Designing a minibinder against a universal stress protein

The target was a universal stress protein family member from Actinomycetes, or possibly one domain of it. The site of interest spanned parts of its helices, its strands and the loops beside them.

Target sequence: MTILVAHSTTPESAAALEAAYREAERRPGEPIVVFLLDGDAPDVSEAAARGLSVTIERPKEFEKDPVGGVVDAATALDASVLVIGIKHRTATGKLLFGSSAQRILLDATCPVLAVKVAQG

Starting minibinder, 89 residues long: NLENLSEEEIKEIVKEIIEEGKEIAKEIKEEDPEELKKRKRKYFLILIVQKFKEYFGADEVMVFPKNFKIEASIPKEFLEELKEFAKEL

Co-folded model of the target and the binder:
């Protein structure tokens, strides 16, 4: 089984990656796959120091819906958990998350670990 | 601070979440009745995840979409009341 991370270039995605490392430490033998929703791959060099297996998954060439892509990847990988970052929306109270996180929670069938940026 | 919430404050927060859930449910557009019910429950789940951080400081929330289940470090009776409301959607 696989720990899947939906990654973008946001602070909450960094928190999601750290949470995925902690999940992998609790689940020996489960590799991490980091699926890039946008932008460049994150620095995953810490994973090796922690004894963790990480693979970067890029969207297929000409993919127009990376969020649908990560949900499909969760099914194809038989993901034990899909880890996502969520942003706090205080200004309106009506906006719950970014559109990617909302779509993942609506469409995913595997467990989803939703992670917010630690306050600091 | 969240750790200092009284029983009365927790009850008011639950009431606010339920009322907001009712308003969100009214805005969902879906023609298929079974899909409508499923979307109402999923949007309420999303609202709960947002509110857990706002009121209880939960940094991580585990969501099980198939069973509309949530695991987080929050008062158990709070979760049960929200779960019972979600069954009525």
């Amino acid at each position: 089984m696989t720990i899947l991370v939906a990654h973008s270039t946001t602070p909450e995605s960094a928190a999601a990656l750290e949470a995925a490392y902690r999940e992998a430490e609790r689940r020996p033998g489960e590799p991490i796959v980091v699926f890039l929703l946008d932008g460049d791959a994150p620095d995953v060099s810490e994973a090796a120091a922690r004894g963790l297996s990480v693979t970067i998954e890029r969207p297929k060439e000409f993919e127009k819906d990376p969020v649908g892509g990560v949900v499909d990847a969760a099914t194809a990988l038989d993901a034990s958990v899909l880890v996502i970052g969520i942003k706090h929306r205080t200004a309106t109270g009506k906006l719950l998350f970014g559109s990617s996180a909302q779509r993942i929670l609506l469409d995913a069938t595997c467990p989803v670990l939703a992670v917010k940026v630690a306050q600091g | 601070n969240l750790e200092n919430l009284s029983e009365e404050e927790i009850k008011e927060i639950v009431k606010e979440i339920i009322e907001e859930g009712k308003e969100i449910a009214k805005e969902i557009k879906e023609e298929d009745p079974e899909e409508l019910k499923k979307r109402k429950r999923k949007y309420f789940l999303i609202l709960i995840v947002q509110k857990f951080k706002e009121y209880f400081g939960a940094d991580e929330v585990m969501v099980f979409p198939k069973n509309f289940k949530i695991e987080a470090s929050i008062p158990k009776e709070f979760l049960e009341e929200l779960k019972e409301f979600a069954k009525e959607l």

All structures here were computer models, and every effect on binding was predicted by scoring them, with nothing measured. The starting binder could not be placed on the target with confidence. In each round, a script mutated the best design so far, and only improvements were carried forward.

Round 1 changed binder lysine 42 to isoleucine and phenylalanine 64 to valine, and predicted affinity stayed about the same. Ile42, in the binder's second helix, rested against target Leu105 and Leu106, while Val64, in its first strand, met target Pro111. These plausible hydrophobic pairings brought no clear gain.

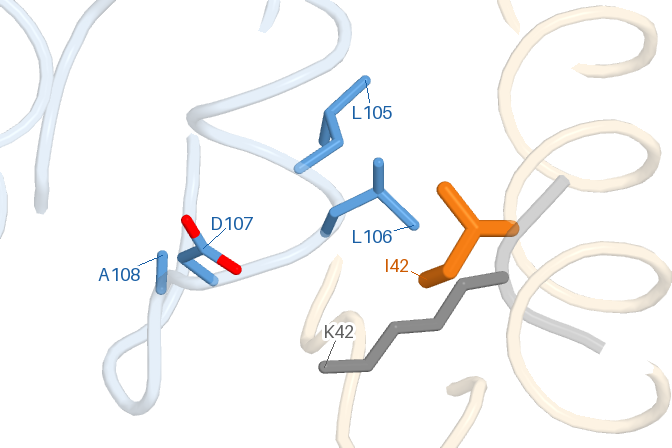
Binder lysine 42 (gray) to isoleucine (orange), with target Leu105, Leu106, Asp107 and Ala108 in blue. Only one of the repeated predictions is pictured each time, with dashes for its possible hydrogen bonds; only those that persist from model to model count as bonds in the text.

In round 2, mutating methionine 62 to glutamate had a negative predicted effect. This strand position went from hydrophobic to charged, but with no reliable placement for either design, contacts could not explain the result.

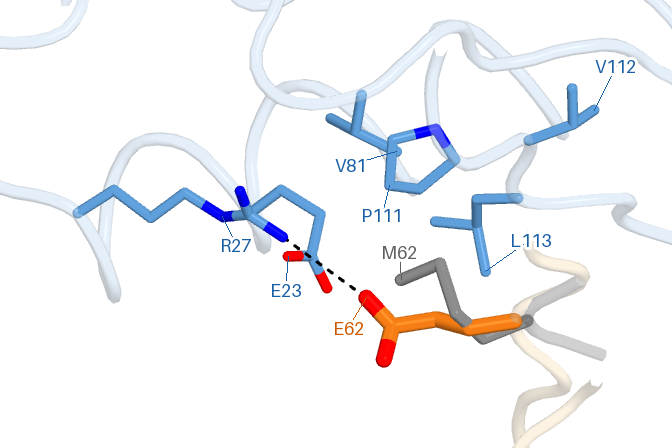
Methionine 62 to glutamate, with target Glu23, Arg27, Val81 and Leu113.

Round 3 paired isoleucine 46 to valine with lysine 53 to leucine, and predicted affinity increased greatly. On the binder's second helix, Val46 nestled against target Phe97, Leu105 and Leu106. Binder Leu53 lay against target Ile86, Ala114 and Lys116, and its backbone hydrogen-bonded to that lysine. Leucine probably suited this largely nonpolar patch better than a charged side chain, although neither mutation was tested alone. Both were kept.

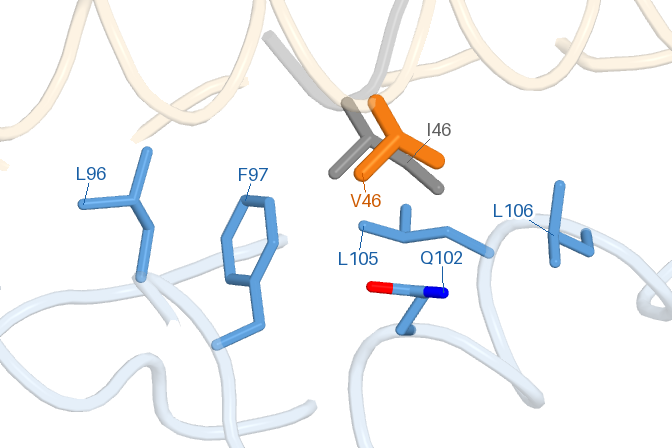
Isoleucine 46 to valine, with target Phe97, Gln102, Leu105 and Leu106.

Round 4, alanine 58 to valine plus phenylalanine 64 to arginine, was predicted to strengthen binding. Binder loop residue 58 gave up a backbone hydrogen bond to target Lys116 and now only grazed it, while Arg64 leaned on target Pro111 as phenylalanine had. Binder Val63 gained contact with target Val112, and binder Pro65 lost its packing against target Cys110. These small exchanges offered no obvious explanation, but both mutations joined the best design so far.

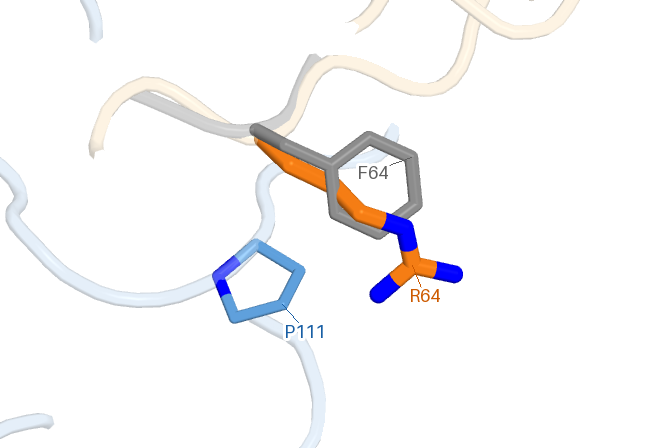
Phenylalanine 64 to arginine, beside target Pro111.

Round 5 changed leucine 47 to tryptophan and glutamine 50 to alanine, and the result was far inferior by the score. Both original helix residues had touched target Leu95, and Gln50 had hydrogen-bonded to the target backbone at Lys94 and Leu96. Trp47 found no lasting partner, Ala50 met target Phe97 instead, and binder Ile24 and Tyr43 also let go of Leu95. A looser hold on this target loop may have been the cost, though either mutation could have been responsible.

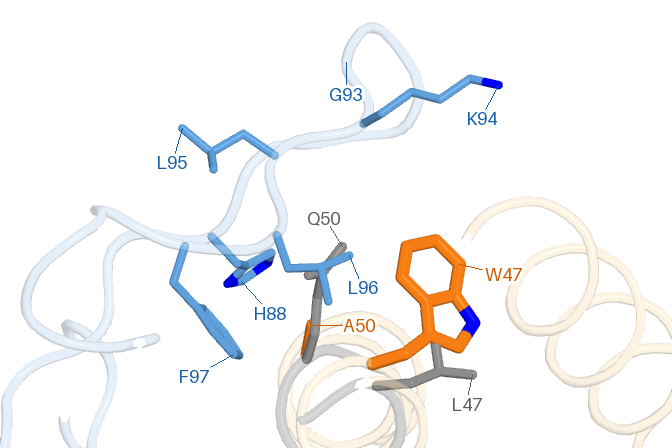
Leucine 47 to tryptophan and glutamine 50 to alanine, with target Lys94 through Phe97.

Predicted affinity decreased in round 6, which mutated methionine 62 to lysine. The methionine had covered target Val81 and Leu113. Lysine instead touched target Pro111 and formed a salt bridge with Glu23, close to the target's positively charged Arg27. In this design, the new ion pair apparently did not make up for the lost hydrophobic packing and nearby repulsion.

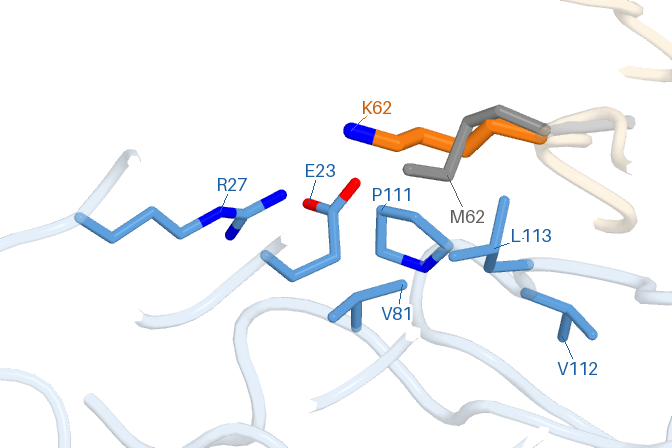
Methionine 62 to lysine, with target Glu23, Arg27, Val81 and Pro111.

Round 7 combined glutamine 50 to arginine with arginine 64 to leucine, for a roughly neutral predicted effect. Binder Arg50 settled against target Phe97 without glutamine's hydrogen bonds, and Leu64 maintained the contact with target Pro111. Target Leu95 changed partners, moving to binder Leu53 and Glu54. The pair was not adopted.

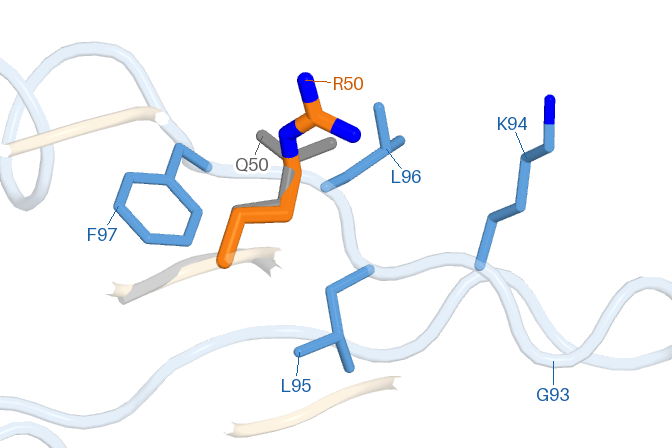
Glutamine 50 to arginine, with target Gly93 through Phe97.

In round 8, lysine 15 to glutamate and glutamine 50 to proline were predicted to weaken binding severely. Position 15, in the binder's first helix, had no stable target contact before or after. Pro50 touched target Leu95 and Phe97 but lacked glutamine's hydrogen bonds. Arginine had lacked them too, so a likelier cause was proline's tendency to disrupt a helix, though it was not tested alone.

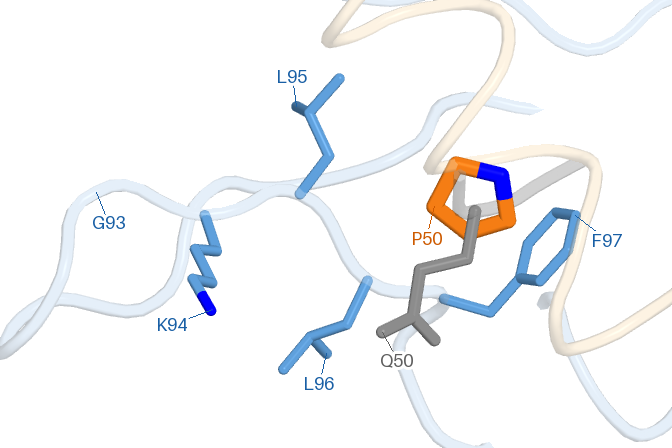
Glutamine 50 to proline, with target Lys94, Leu95, Leu96 and Phe97.

Round 9 tried glutamine 50 to arginine by itself, and this design was superior by the score. Arg50 again lay against target Phe97, whose aromatic ring is a suitable partner for a long, positively charged side chain. Target Leu95 left binder Ile24, Tyr43 and Val46 for Leu53 and Glu54, with the glutamate hydrogen-bonding to its backbone. The mutation was kept. Since round 7 differed only by its Leu64, the comparison also favored arginine at that binder position.

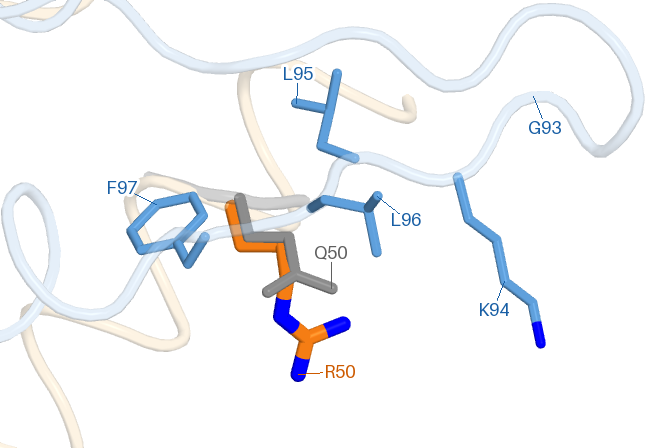
Glutamine 50 to arginine, alongside target Leu95, Leu96 and Phe97.

Round 10 brought valine 58 to lysine, glutamate 60 to asparagine and lysine 66 to arginine, and the predicted effect was negative. In the binder's strand, Asn60 still rested on target Leu113 and Val115 but lacked glutamate's salt bridge to target Arg22. Binder Lys58 made no persistent contact, while Arg66 gained a hydrogen bond to the target backbone at Thr109. The missing salt bridge was a plausible cause, although the three effects could not be separated.

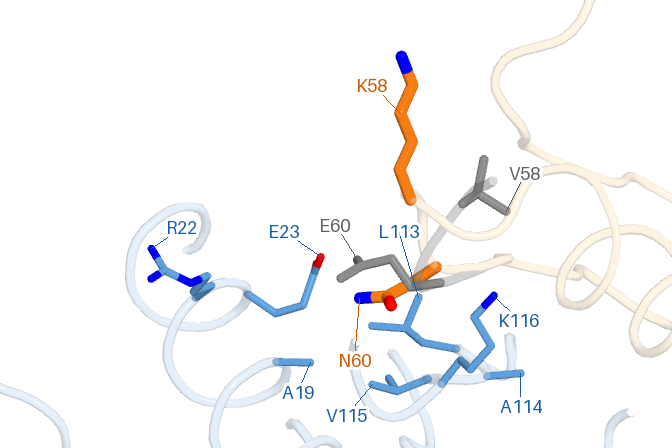
Glutamate 60 to asparagine and valine 58 to lysine, with target Arg22, Leu113, Val115 and Lys116.

Mutating glutamate 60 to tryptophan in round 11 decreased predicted affinity. The bulky ring stayed in touch with target Leu113, but both the Val115 contact and the Arg22 salt bridge disappeared. This suggested that matching the target's positive charge mattered more here than adding hydrophobic surface.

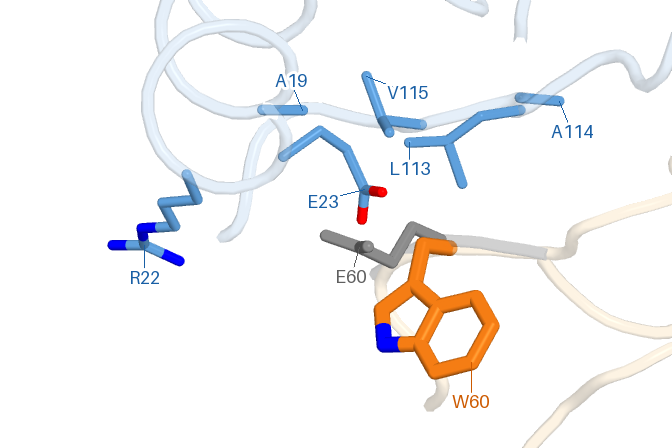
Glutamate 60 to tryptophan, with target Arg22, Glu23, Leu113 and Val115.

Round 12 changed valine 63 to alanine, proline 65 to serine and lysine 66 to aspartate, with a positive predicted effect. Binder Ala63 lost its packing against target Val112 but preserved the hydrogen bond between their backbones. Where Pro65 had only skimmed the target, Ser65 hydrogen-bonded to its backbone at Leu105 and Leu106. Asp66, like the lysine before it, just brushed target Thr109.

Nearby, binder Arg64 gained a hydrogen bond to the backbone of target Thr109 and a contact with Cys110. Smaller side chains and serine's hydroxyl may have let this end of the strand sit more snugly, but the credit belonged to the set, and all three were carried forward.

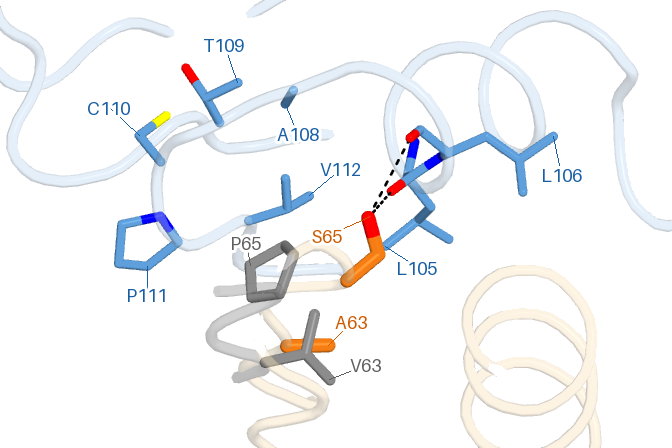
Valine 63 to alanine and proline 65 to serine, with target Leu105, Leu106, Thr109 and Val112.

Valine 61 to aspartate, in round 13, was predicted to weaken binding greatly. Binder Val61 had paired backbone to backbone with target Ala114, whereas the variant could no longer be reliably positioned. Aspartate is a poor strand former and costly to bury, so it probably undermined the pairing between the two proteins' strands.

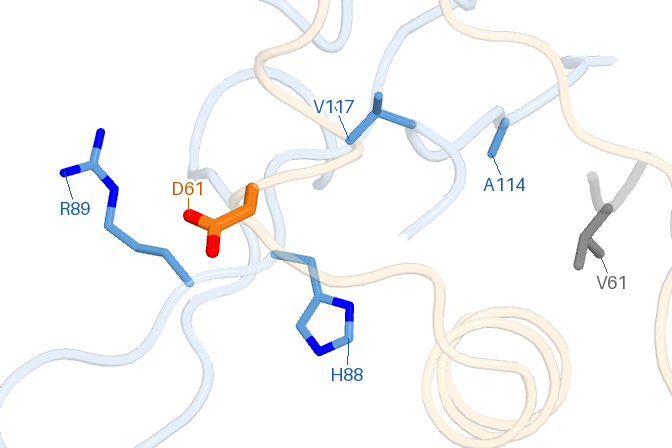
Valine 61 to aspartate, overlaid on the earlier design's pose, with target His88, Arg89, Ala114 and Val117.

Round 14 introduced lysine 38 to arginine, methionine 62 to lysine and serine 73 to aspartate, and came out about level by the score. Binder positions 38 and 73 had no consistent target contact in either form. Lys62 again traded target Val81 and Leu113 for a salt bridge with Glu23, near Arg27. The contacts did not reveal why the penalty of round 6 was absent, and none of these mutations was kept.

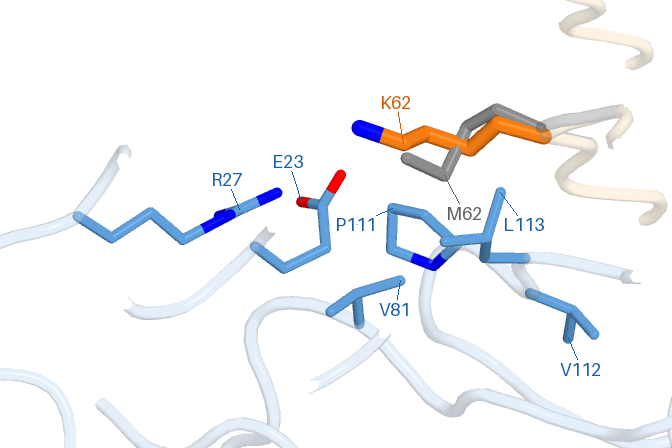
Methionine 62 to lysine, with target Glu23, Arg27, Pro111 and Leu113.

In round 15, leucine 53 to tyrosine, glutamate 60 to arginine and arginine 64 to serine gave a design that was inferior by the score. Binder Tyr53 retained leucine's packing partners and added target Leu95. Arg60 formed a salt bridge with target Glu23 in place of Arg22, but sat near the like charge of target Arg26 and lost Val115. Ser64 hardly reached target Cys110 and Pro111 and dropped the hydrogen bond to Thr109. Losses along the strand may have outweighed anything tyrosine offered.

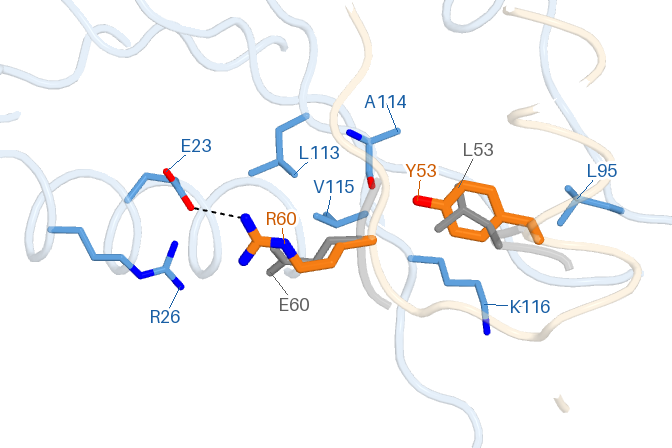
Leucine 53 to tyrosine and glutamate 60 to arginine, with target Glu23, Arg26, Leu95 and Ala114.

Round 16 mutated glutamate 30 to serine and phenylalanine 52 to leucine, leaving predicted affinity essentially unchanged. Neither binder position, one in a loop and one in the second helix, engaged the target steadily before or after. The best design so far remained in place.

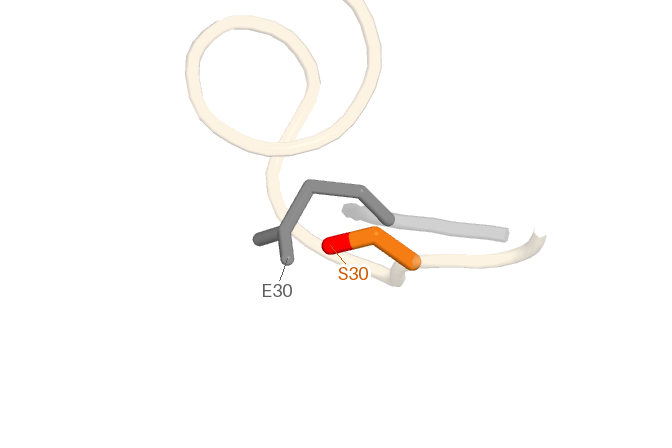
Glutamate 30 to serine, with no target residue near enough to show.

The predicted effect of round 17, methionine 62 to lysine with serine 73 to aspartate, was about neutral. Binder Lys62 once more exchanged hydrophobic packing for the salt bridge to target Glu23, and Asp73 found no regular partner. Arg38 had evidently not been needed for the tie in round 14. This pair was also set aside.

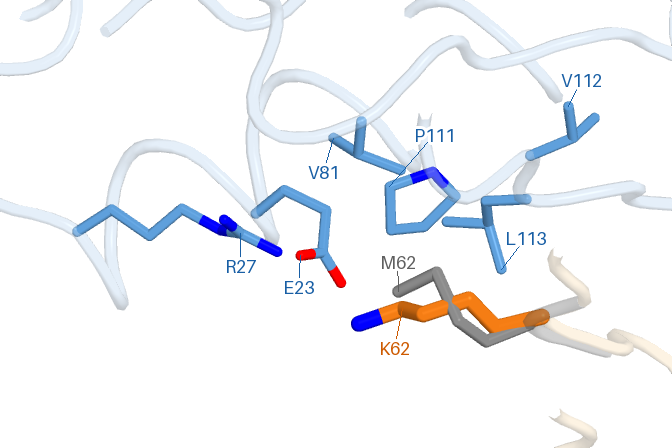
Methionine 62 to lysine, among target Glu23, Arg27, Val81 and Leu113.

Round 18 tested glutamate 30 to serine alone, and predicted affinity held roughly steady. Neither side chain made a lasting target contact from this binder loop, and the mutation was not retained.

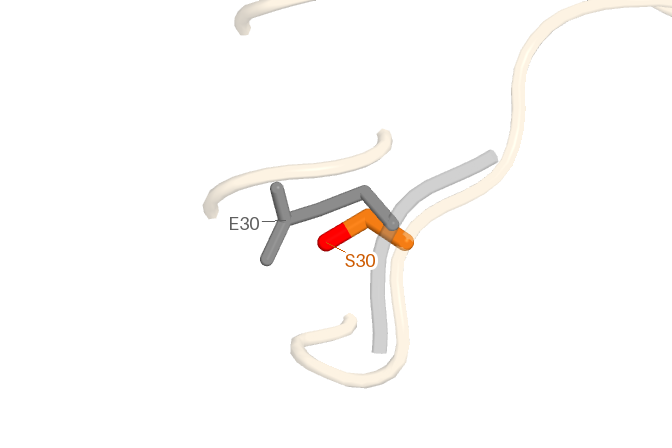
Glutamate 30 to serine, too far from the target for its residues to be drawn.

The overall best design came from round 12 and was far superior to the start by the score, with a confidently predicted interface. It carried Val46, Arg50, Leu53, Val58, Ala63, Arg64, Ser65 and Asp66.

Final sequence: NLENLSEEEIKEIVKEIIEEGKEIAKEIKEEDPEELKKRKRKYFLVLIVRKFLEYFGVDEVMARSDNFKIEASIPKEFLEELKEFAKEL

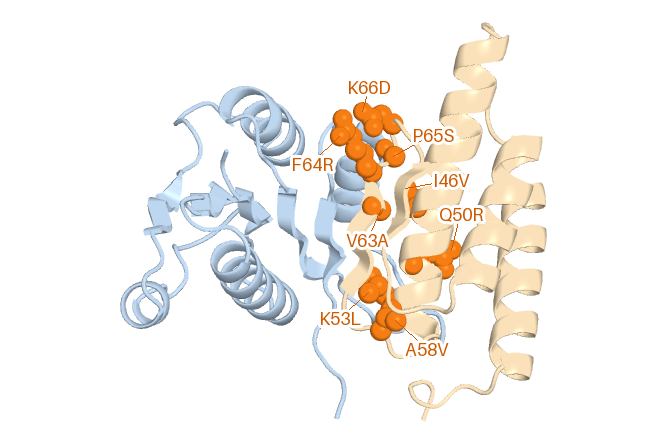
The final complex, with the target pale blue, the binder pale orange and side chains that differ from the start as orange spheres.

The predictions favored a binder that offered this target both a helix and a strand. On the helix, medium-sized hydrophobic residues at 46, 49 and 53 covered target Ile86, Phe97, Leu105, Leu106 and Ala114, and arginine at 50 lay against Phe97. On the strand, Val61 and Ala63 paired through their backbones with target Ala114 and Val112. The preferred neighbors were glutamate at 60, facing target Arg22, and arginine at 64, lying across target Pro111. Methionine at 62 covered target Val81 and Leu113, and designs with lysine there at best tied. Serine at 65, favored as part of a set, added hydrogen bonds to the target backbone.

The predictions argued against aspartate at binder position 61, glutamate at 62 and replacing Glu60. With less certainty, because these came in pairs, they also disfavored proline at 50 and the combination of Trp47 with Ala50. Mutations confined to positions without target contacts brought no predicted benefit.